# Shaping a nanobody against a polysaccharide lyase 14 domain protein

The target is a polysaccharide lyase 14 domain-containing protein from Bdelloidea, possibly just one domain of it. Its site consists mostly of strands, with neighbouring loops.

Target sequence: MTSSGTLRITLQKNALSGAGGLISNTKLTDGSAYELDFDVKFHSQFDWSRGGKVGFGFGLGNGNTGCNVATDGNGGTLRLMWYNNPSTKRVYFHPYLYHKDMPGPCGDNFGKSYPSGGSIEKGKWYKVHMYVKSNTGSNKNGRVQVKINGVTLIDQDIRWTTNDSKRLINNLSFHSFRGGKGDEWKSNTDGYIYYDNLMVRQIS

Starting nanobody, 113 residues: QVQLVESGGGLVQPGRSLRLSCAASGYTSIIIFMAWYRQAPGKQRELVASILGNGNEGYADSVKGRFTISRDNGKNTVYLQMNSLKPEDTAVYYCNVLSSNYWGQGTQVTVSS

Computed backbone of the complex, before any changes:
Amino acid sequence: MTSSGTLRITLQKNALSGAGGLISNTKLTDGSAYELDFDVKFHSQFDWSRGGKVGFGFGLGNGNTGCNVATDGNGGTLRLMWYNNPSTKRVYFHPYLYHKDMPGPCGDNFGKSYPSGGSIEKGKWYKVHMYVKSNTGSNKNGRVQVKINGVTLIDQDIRWTTNDSKRLINNLSFHSFRGGKGDEWKSNTDGYIYYDNLMVRQIS
Amino acid sequence: QVQLVESGGGLVQPGRSLRLSCAASGYTSIIIFMAWYRQAPGKQRELVASILGNGNEGYADSVKGRFTISRDNGKNTVYLQMNSLKPEDTAVYYCNVLSSNYWGQGTQVTVSS
């Protein structure tokens, strides 16, 4: 923890997922639309490794994570990842969604990245904004928006669920951890991620 | 405008207890993270205890087992129960809602014989 009122999360060396980082979920009042903001900074000496989950996100209905086949229509999630492309060495944020129409068993990034060219920087604060609107029935009338420093990462209609008893937003995730699976996602050093200025607001 | 108001401080003898309270007002956002910090004269402000919306608690090593953080369910109020107070706990105590830009005036705790 820091003296400035920021929150520091340690990503332990040689570890993945919650064993080396943080997985926290908070129940939210059921709502059809939510937004959040937070600031995030990677330590100036942060080893990017391959990537991981970072920051705050939302869950709808039963949620879904962990590369479970999630096409039952009873839940969805929105999270943010950082990724270090092993071929280009470009480091970027991307969205990471579980939704009814996802093409595979693991989360969908829609081919989106921030920045659209180049890399994010160590030691720099980024402002993250997320907006989620649930869909009704089997209609693609839900919404997802993520902005980084005011720049749109993703902004589109989406079908989260097909079961209206499971359509509402009900979870705030706080996930800071490396991985992926496999040793290429680990780091030989402890890493630090800093958070500040969390705001969560129910819209409807 | 966000306001944080700390109360419950005072002058107490070593080994005694105090209970601090913090109220956050003017906030239109759901408050997820609440924490207590303290700052002794000539020292940097340090985290004392934290509580997440899911109830997970964290404590600095120097207060673990003696201090307990709690909050009202769904409320903008956080408490710090301070037991077995020591002279080194003397400080101004501040609450915070994960915002480096918004601090209250704090409440003075003085532990002295």

All structures and binding outcomes here are computed predictions, not measurements. Numbering runs sequentially along each chain, with no antibody scheme.

Initially, the binder's CDR1 meets target L7, L172 and L198 to V200. CDR2 reaches target S24, and CDR3 lies against target T6, L7, D196 and N197. Each candidate edits the best binder so far, called the reference.

## Candidate 1

Problem: Do S29T and N54D make the nanobody bind better?

Solution: Yes, predicted binding goes up. In CDR1, T29 keeps serine's contact with target M199 and its hydrogen bond to the target V200 backbone. In CDR2, D54 still hydrogen-bonds to target S24 and now also rests against it. Binder L98 gains contact with target L198. The fit seems closer, though neither edit can be credited alone. Both enter the reference.

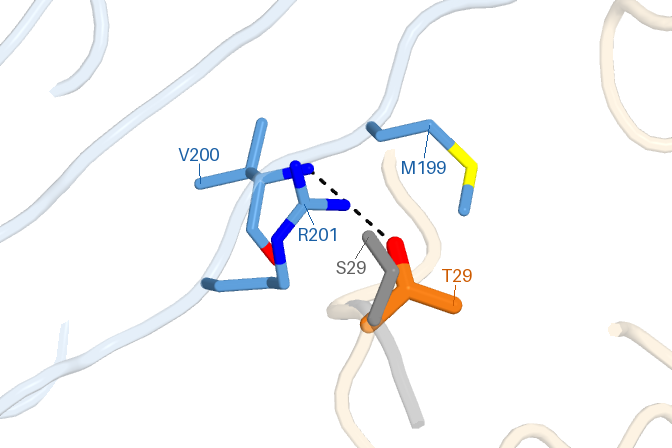
S29T beside target M199, V200 and R201, with the old side chain gray, the new one orange and target residues blue. These views use one predicted model apiece and draw its polar contacts as dashes; the text goes by what most predictions agree on, which may be fewer bonds.

## Candidate 2

Problem: After T29M and S100L, does the nanobody bind more or less avidly?

Solution: Far less avidly, the prediction suggests, and no reliable placement emerges. In the reference, T29 hydrogen-bonds to the target V200 backbone and CDR3's S100 to target D196. Both edits replace a small hydroxyl side chain with a larger nonpolar one, so either could be responsible. Neither is kept.

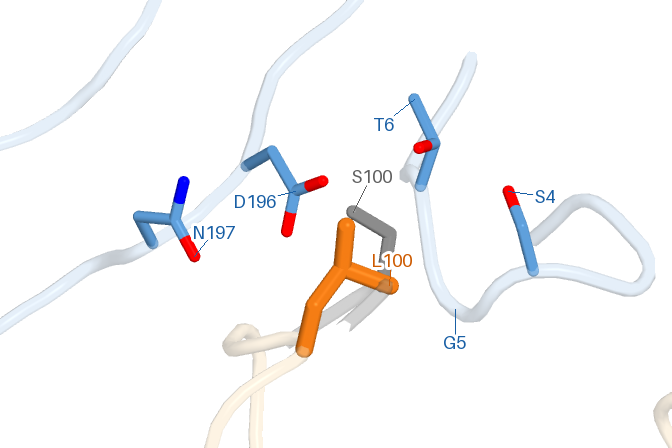
S100L near target G5, D196 and N197.

## Candidate 3

Problem: If the binder carried S100N, would its binding get stronger?

Solution: No, predicted binding would stay about the same. N100 still hydrogen-bonds to target D196, while a backbone hydrogen bond shifts from target D196 to N197. Binder I32 also reaches target T26. One small polar residue apparently substitutes for another, and the reference keeps S100.

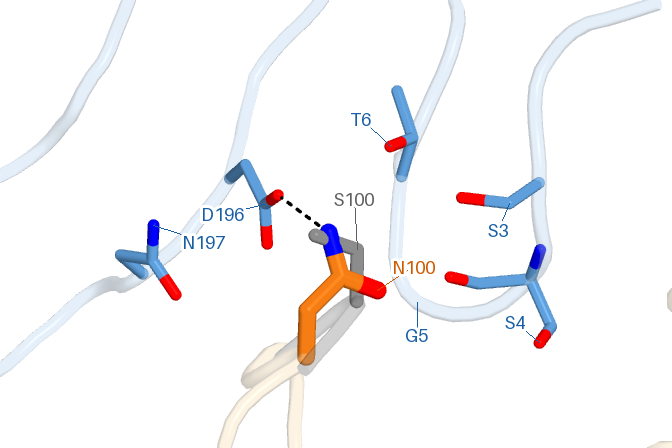
S100N near target S4, D196 and N197.

## Candidate 4

Problem: Does binding survive T28D and I32D intact?

Solution: No, it weakens sharply in the prediction, leaving the binding geometry uncertain. In the reference CDR1, T28 only grazes target V200 and R201, whereas I32 sits against target L172 and L198. Burying a charge between leucines is the likelier cost, although the edits are not separated. Both are dropped.

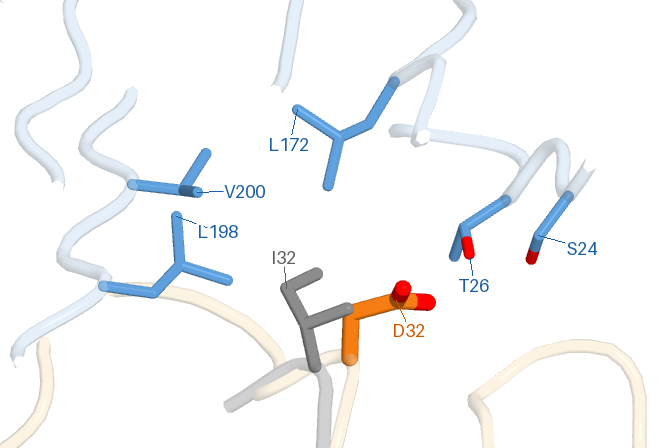
I32D laid onto the earlier design's pose, near target L172, L198 and V200.

## Candidate 5

Problem: Does T29I make the nanobody bind better?

Solution: No, it is predicted to bind worse. I29 keeps the contact with target M199 but loses the hydrogen bond to the target V200 backbone. Isoleucine branches like threonine but has no hydroxyl, suggesting that this group matters. T29 stays.

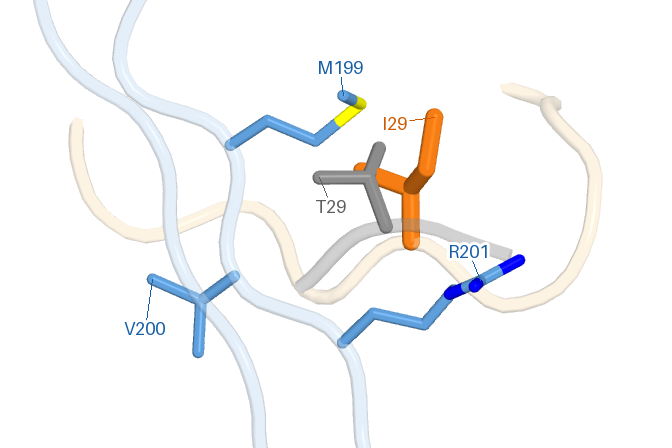
T29I beside target M199, V200 and R201.

## Candidate 6

Problem: After F33W and L98F, is binding more or less avid?

Solution: Less avid, as modelled. In CDR1, W33 keeps target L7 and adds target F56 and F174. In CDR3, F98 retains the backbone hydrogen bond with target N197 but loses leucine's packing against target T6, L7, D196 and L198. Elsewhere, binder I32 gains target T26, and binder D54 no longer rests against target S24. The losses may outweigh tryptophan's wider reach, but neither edit is tested alone. The reference stands.

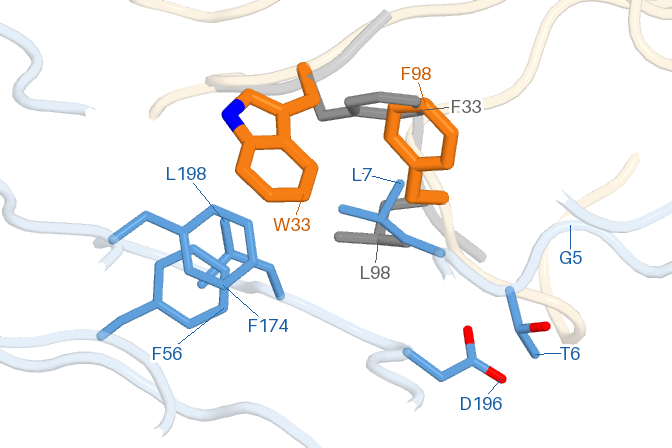
L98F and F33W among target L7, F56, F174 and L198.

## Candidate 7

Problem: If the binder carried D54F, would it hold the target more strongly?

Solution: No, its computed binding would weaken instead. F54 lies against target T26, giving up the hydrogen bond and packing with target S24. Binder T29 also loses its bond to target V200, and binder L98 its contact with target L198. A ring that cannot replace the polar link may shift the whole binder. D54 stays.

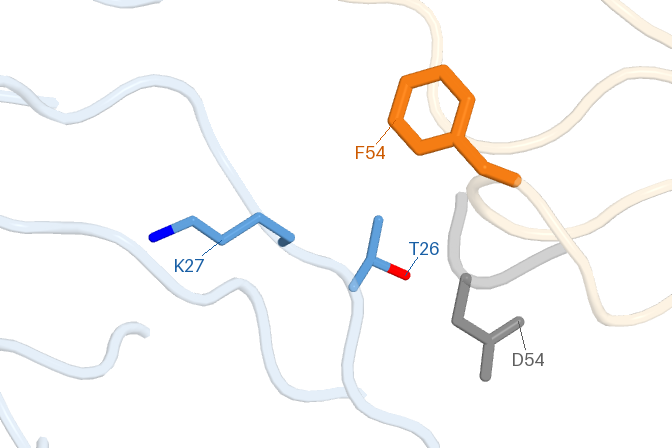
D54F near target T26 and K27, with the old binder laid onto the new pose.

## Candidate 8

Problem: Does binding survive G53Q and L98Y intact?

Solution: No, predicted binding falls steeply, with no dependable arrangement to inspect. In the reference, CDR2's G53 just brushes target T26, and L98 fits against target T6, L7, D196 and L198. Glutamine may constrain a loop that needs glycine, or tyrosine may be too bulky. Neither is kept.

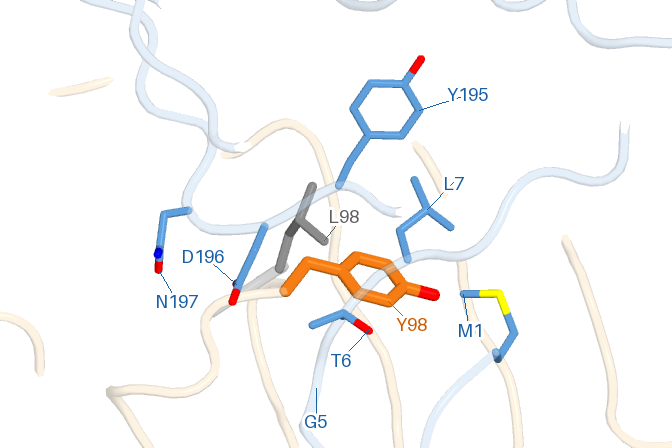
L98Y near target T6, L7, D196 and N197.

## Candidate 9

Problem: Do T28S and N56K make the nanobody bind better?

Solution: Yes, modelled binding goes up. S28 skims target V200 and R201 just as threonine does. In CDR2, N56 has no consistent partner, whereas K56 reaches target L22, plausibly using the hydrocarbon part of its long side chain. That contact could explain the gain, but the edits are not isolated. Both join the reference.

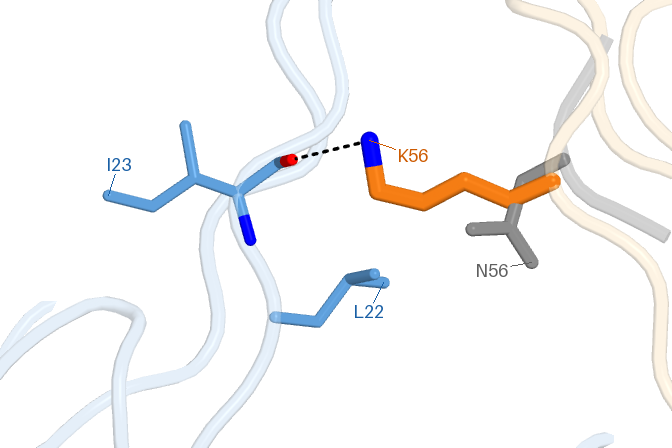
N56K beside target L22 and I23.

## Candidate 10

Problem: After D54Y and S99Q, does the nanobody bind more or less avidly?

Solution: Much less avidly, by prediction, and it cannot be placed with confidence. Tyrosine removes the aspartate that engages target S24. Glutamine lengthens CDR3's S99, which only lightly meets target G5, D196 and N197. The result for D54F casts suspicion on the ring, though S99Q may contribute. Both are discarded.

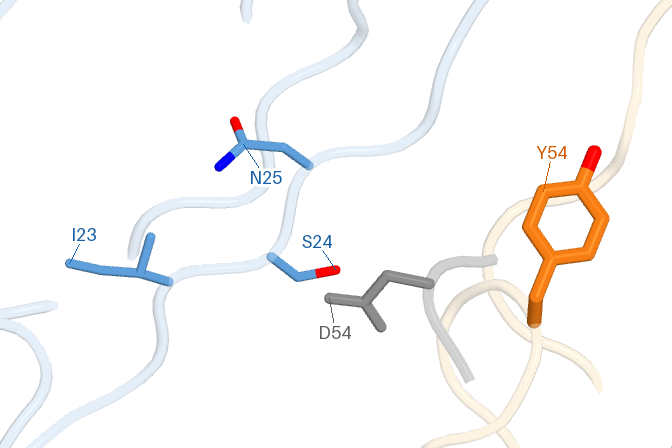
D54Y laid onto the earlier design's pose, beside target I23, S24 and N25.

## Candidate 11

Problem: If the binder carried D54S, would its binding get stronger?

Solution: No, it would be expected to weaken greatly, and no trustworthy complex emerges. D54 hydrogen-bonds to target S24 and nestles against it. Serine is polar too, but may be too short. The starting asparagine also makes that bond, so suitable reach with a polar tip seems more important than charge. D54 remains.

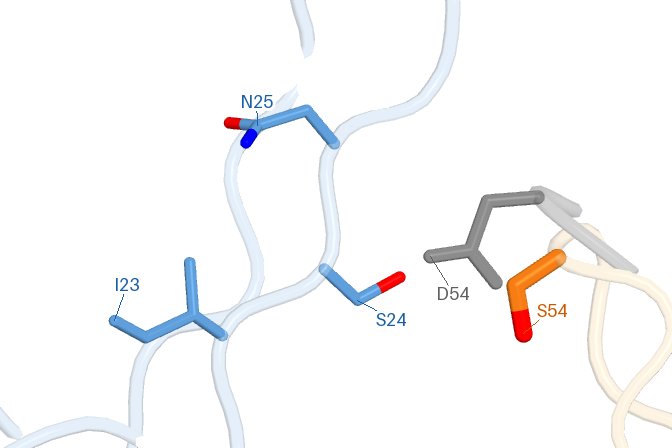
D54S beside target I23, S24 and N25.

## Candidate 12

Problem: Does binding survive L98N intact?

Solution: Yes, and predicted binding improves greatly. N98 gives up leucine's packing with target T6, L7 and D196 but stays against target L198. Its backbone pairing moves from target N197 to L198, and its side chain also hydrogen-bonds to that residue's backbone. The amide probably suits an exposed strand edge, where backbone groups need partners.

Binder I32 gains target V200, and binder F33 gains target F56 and L198. In exchange, binder L47 and K56 lose their packing with target M1 and L22 respectively, and binder S100 loses its backbone bond to target D196. L98N enters the reference.

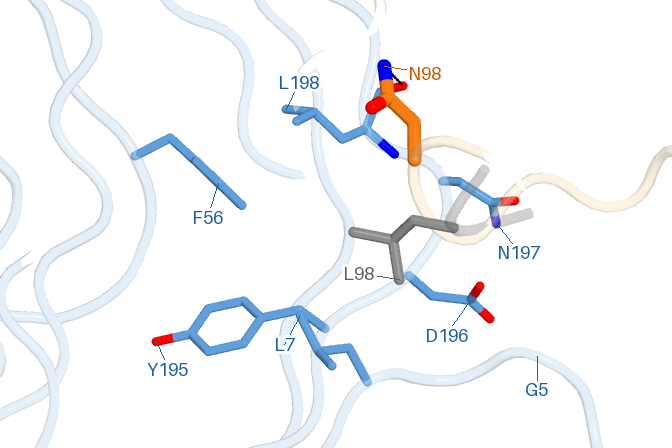
L98N near target L7, D196, N197 and L198.

## Candidate 13

Problem: Do G53Y and N98V make the nanobody bind better?

Solution: No, it is predicted to bind far worse, with its position unresolved. Valine cannot reproduce N98's side-chain hydrogen bond to the target L198 backbone, and tyrosine adds bulk where G53 scarcely meets target T26. Either could hurt, and neither is kept.

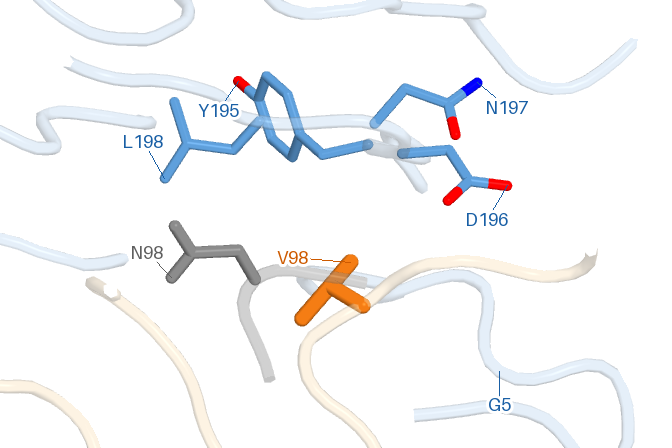
N98V near target D196, N197 and L198.

## Candidate 14

Problem: After I30V and N98V, is binding more or less avid?

Solution: Far less avid, as computed, and no convincing placement appears. In the reference CDR1, I30 contacts target Y34 and V200 and pairs with the latter's backbone. Valine trims that side chain by one carbon. N98V is shared with the previous candidate, making the lost amide the stronger suspect, though not a proven cause. The reference is unchanged.

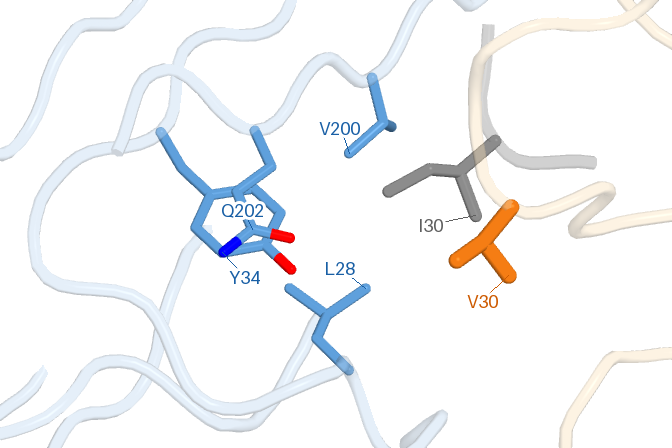
I30V among target L28, Y34, V200 and Q202.

## Candidate 15

Problem: If the binder carried G53K and N96D, would its binding get stronger?

Solution: No, predicted binding would weaken severely, leaving no reliable structure of the complex. In the reference, G53 only grazes target T26 and CDR3's N96 has no stable target contact, so the contacts do not explain this result. Altered loop shape is one possibility. Both edits are dropped.

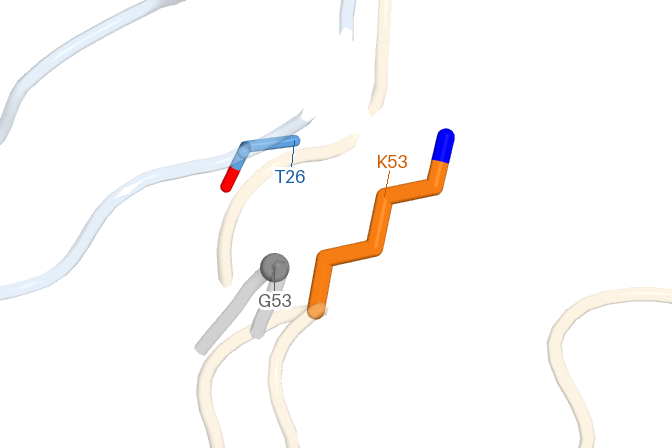
G53K beside target T26.

## What this target wants from a binder

Candidate 12 is the best design, carrying T28S, S29T, N54D, N56K and L98N. It is predicted to bind far better than the start, with a confidently modelled interface.

Final sequence: QVQLVESGGGLVQPGRSLRLSCAASGYSTIIIFMAWYRQAPGKQRELVASILGDGKEGYADSVKGRFTISRDNGKNTVYLQMNSLKPEDTAVYYCNVNSSNYWGQGTQVTVSS

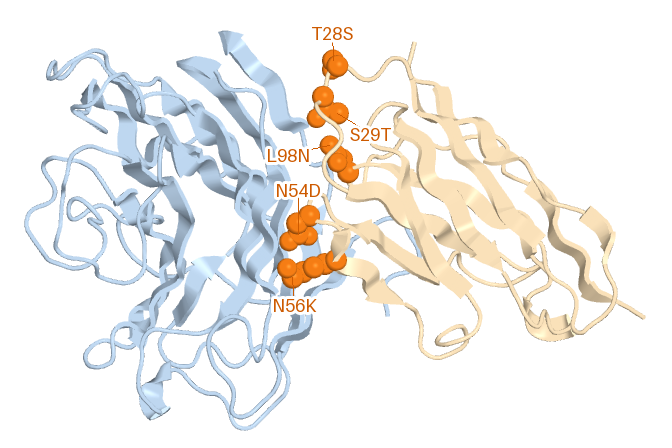
The final complex, with the target pale blue, the binder pale orange and side chains that differ from the start as orange spheres.

The predictions favor hydrogen bonds along the target backbone from N197 to V200. The binder supplies them through a small hydroxyl side chain at 29, asparagine at 98, and the backbones of I30, N98 and S99.

Alongside these, they favor hydrophobic cover. Binder I30, I32 and F33 together meet target L7, Y34, F56, L172, L198 and V200. Binder L52, never edited, covers target L22 and F174.

Around that core, binder D54 bonds to target S24 and the N25 backbone, and binder K56 to the target I23 backbone. Framework residues Y37, Q44 and W103, also unedited, engage the target loop at S3 and G5. Binder position 100 accepts serine or asparagine.

Single edits argue against isoleucine at binder position 29 and against phenylalanine or serine at 54. Paired edits suggest, less certainly, avoiding a negative charge at 32, large replacements for G53, and valine or aromatic rings at 98.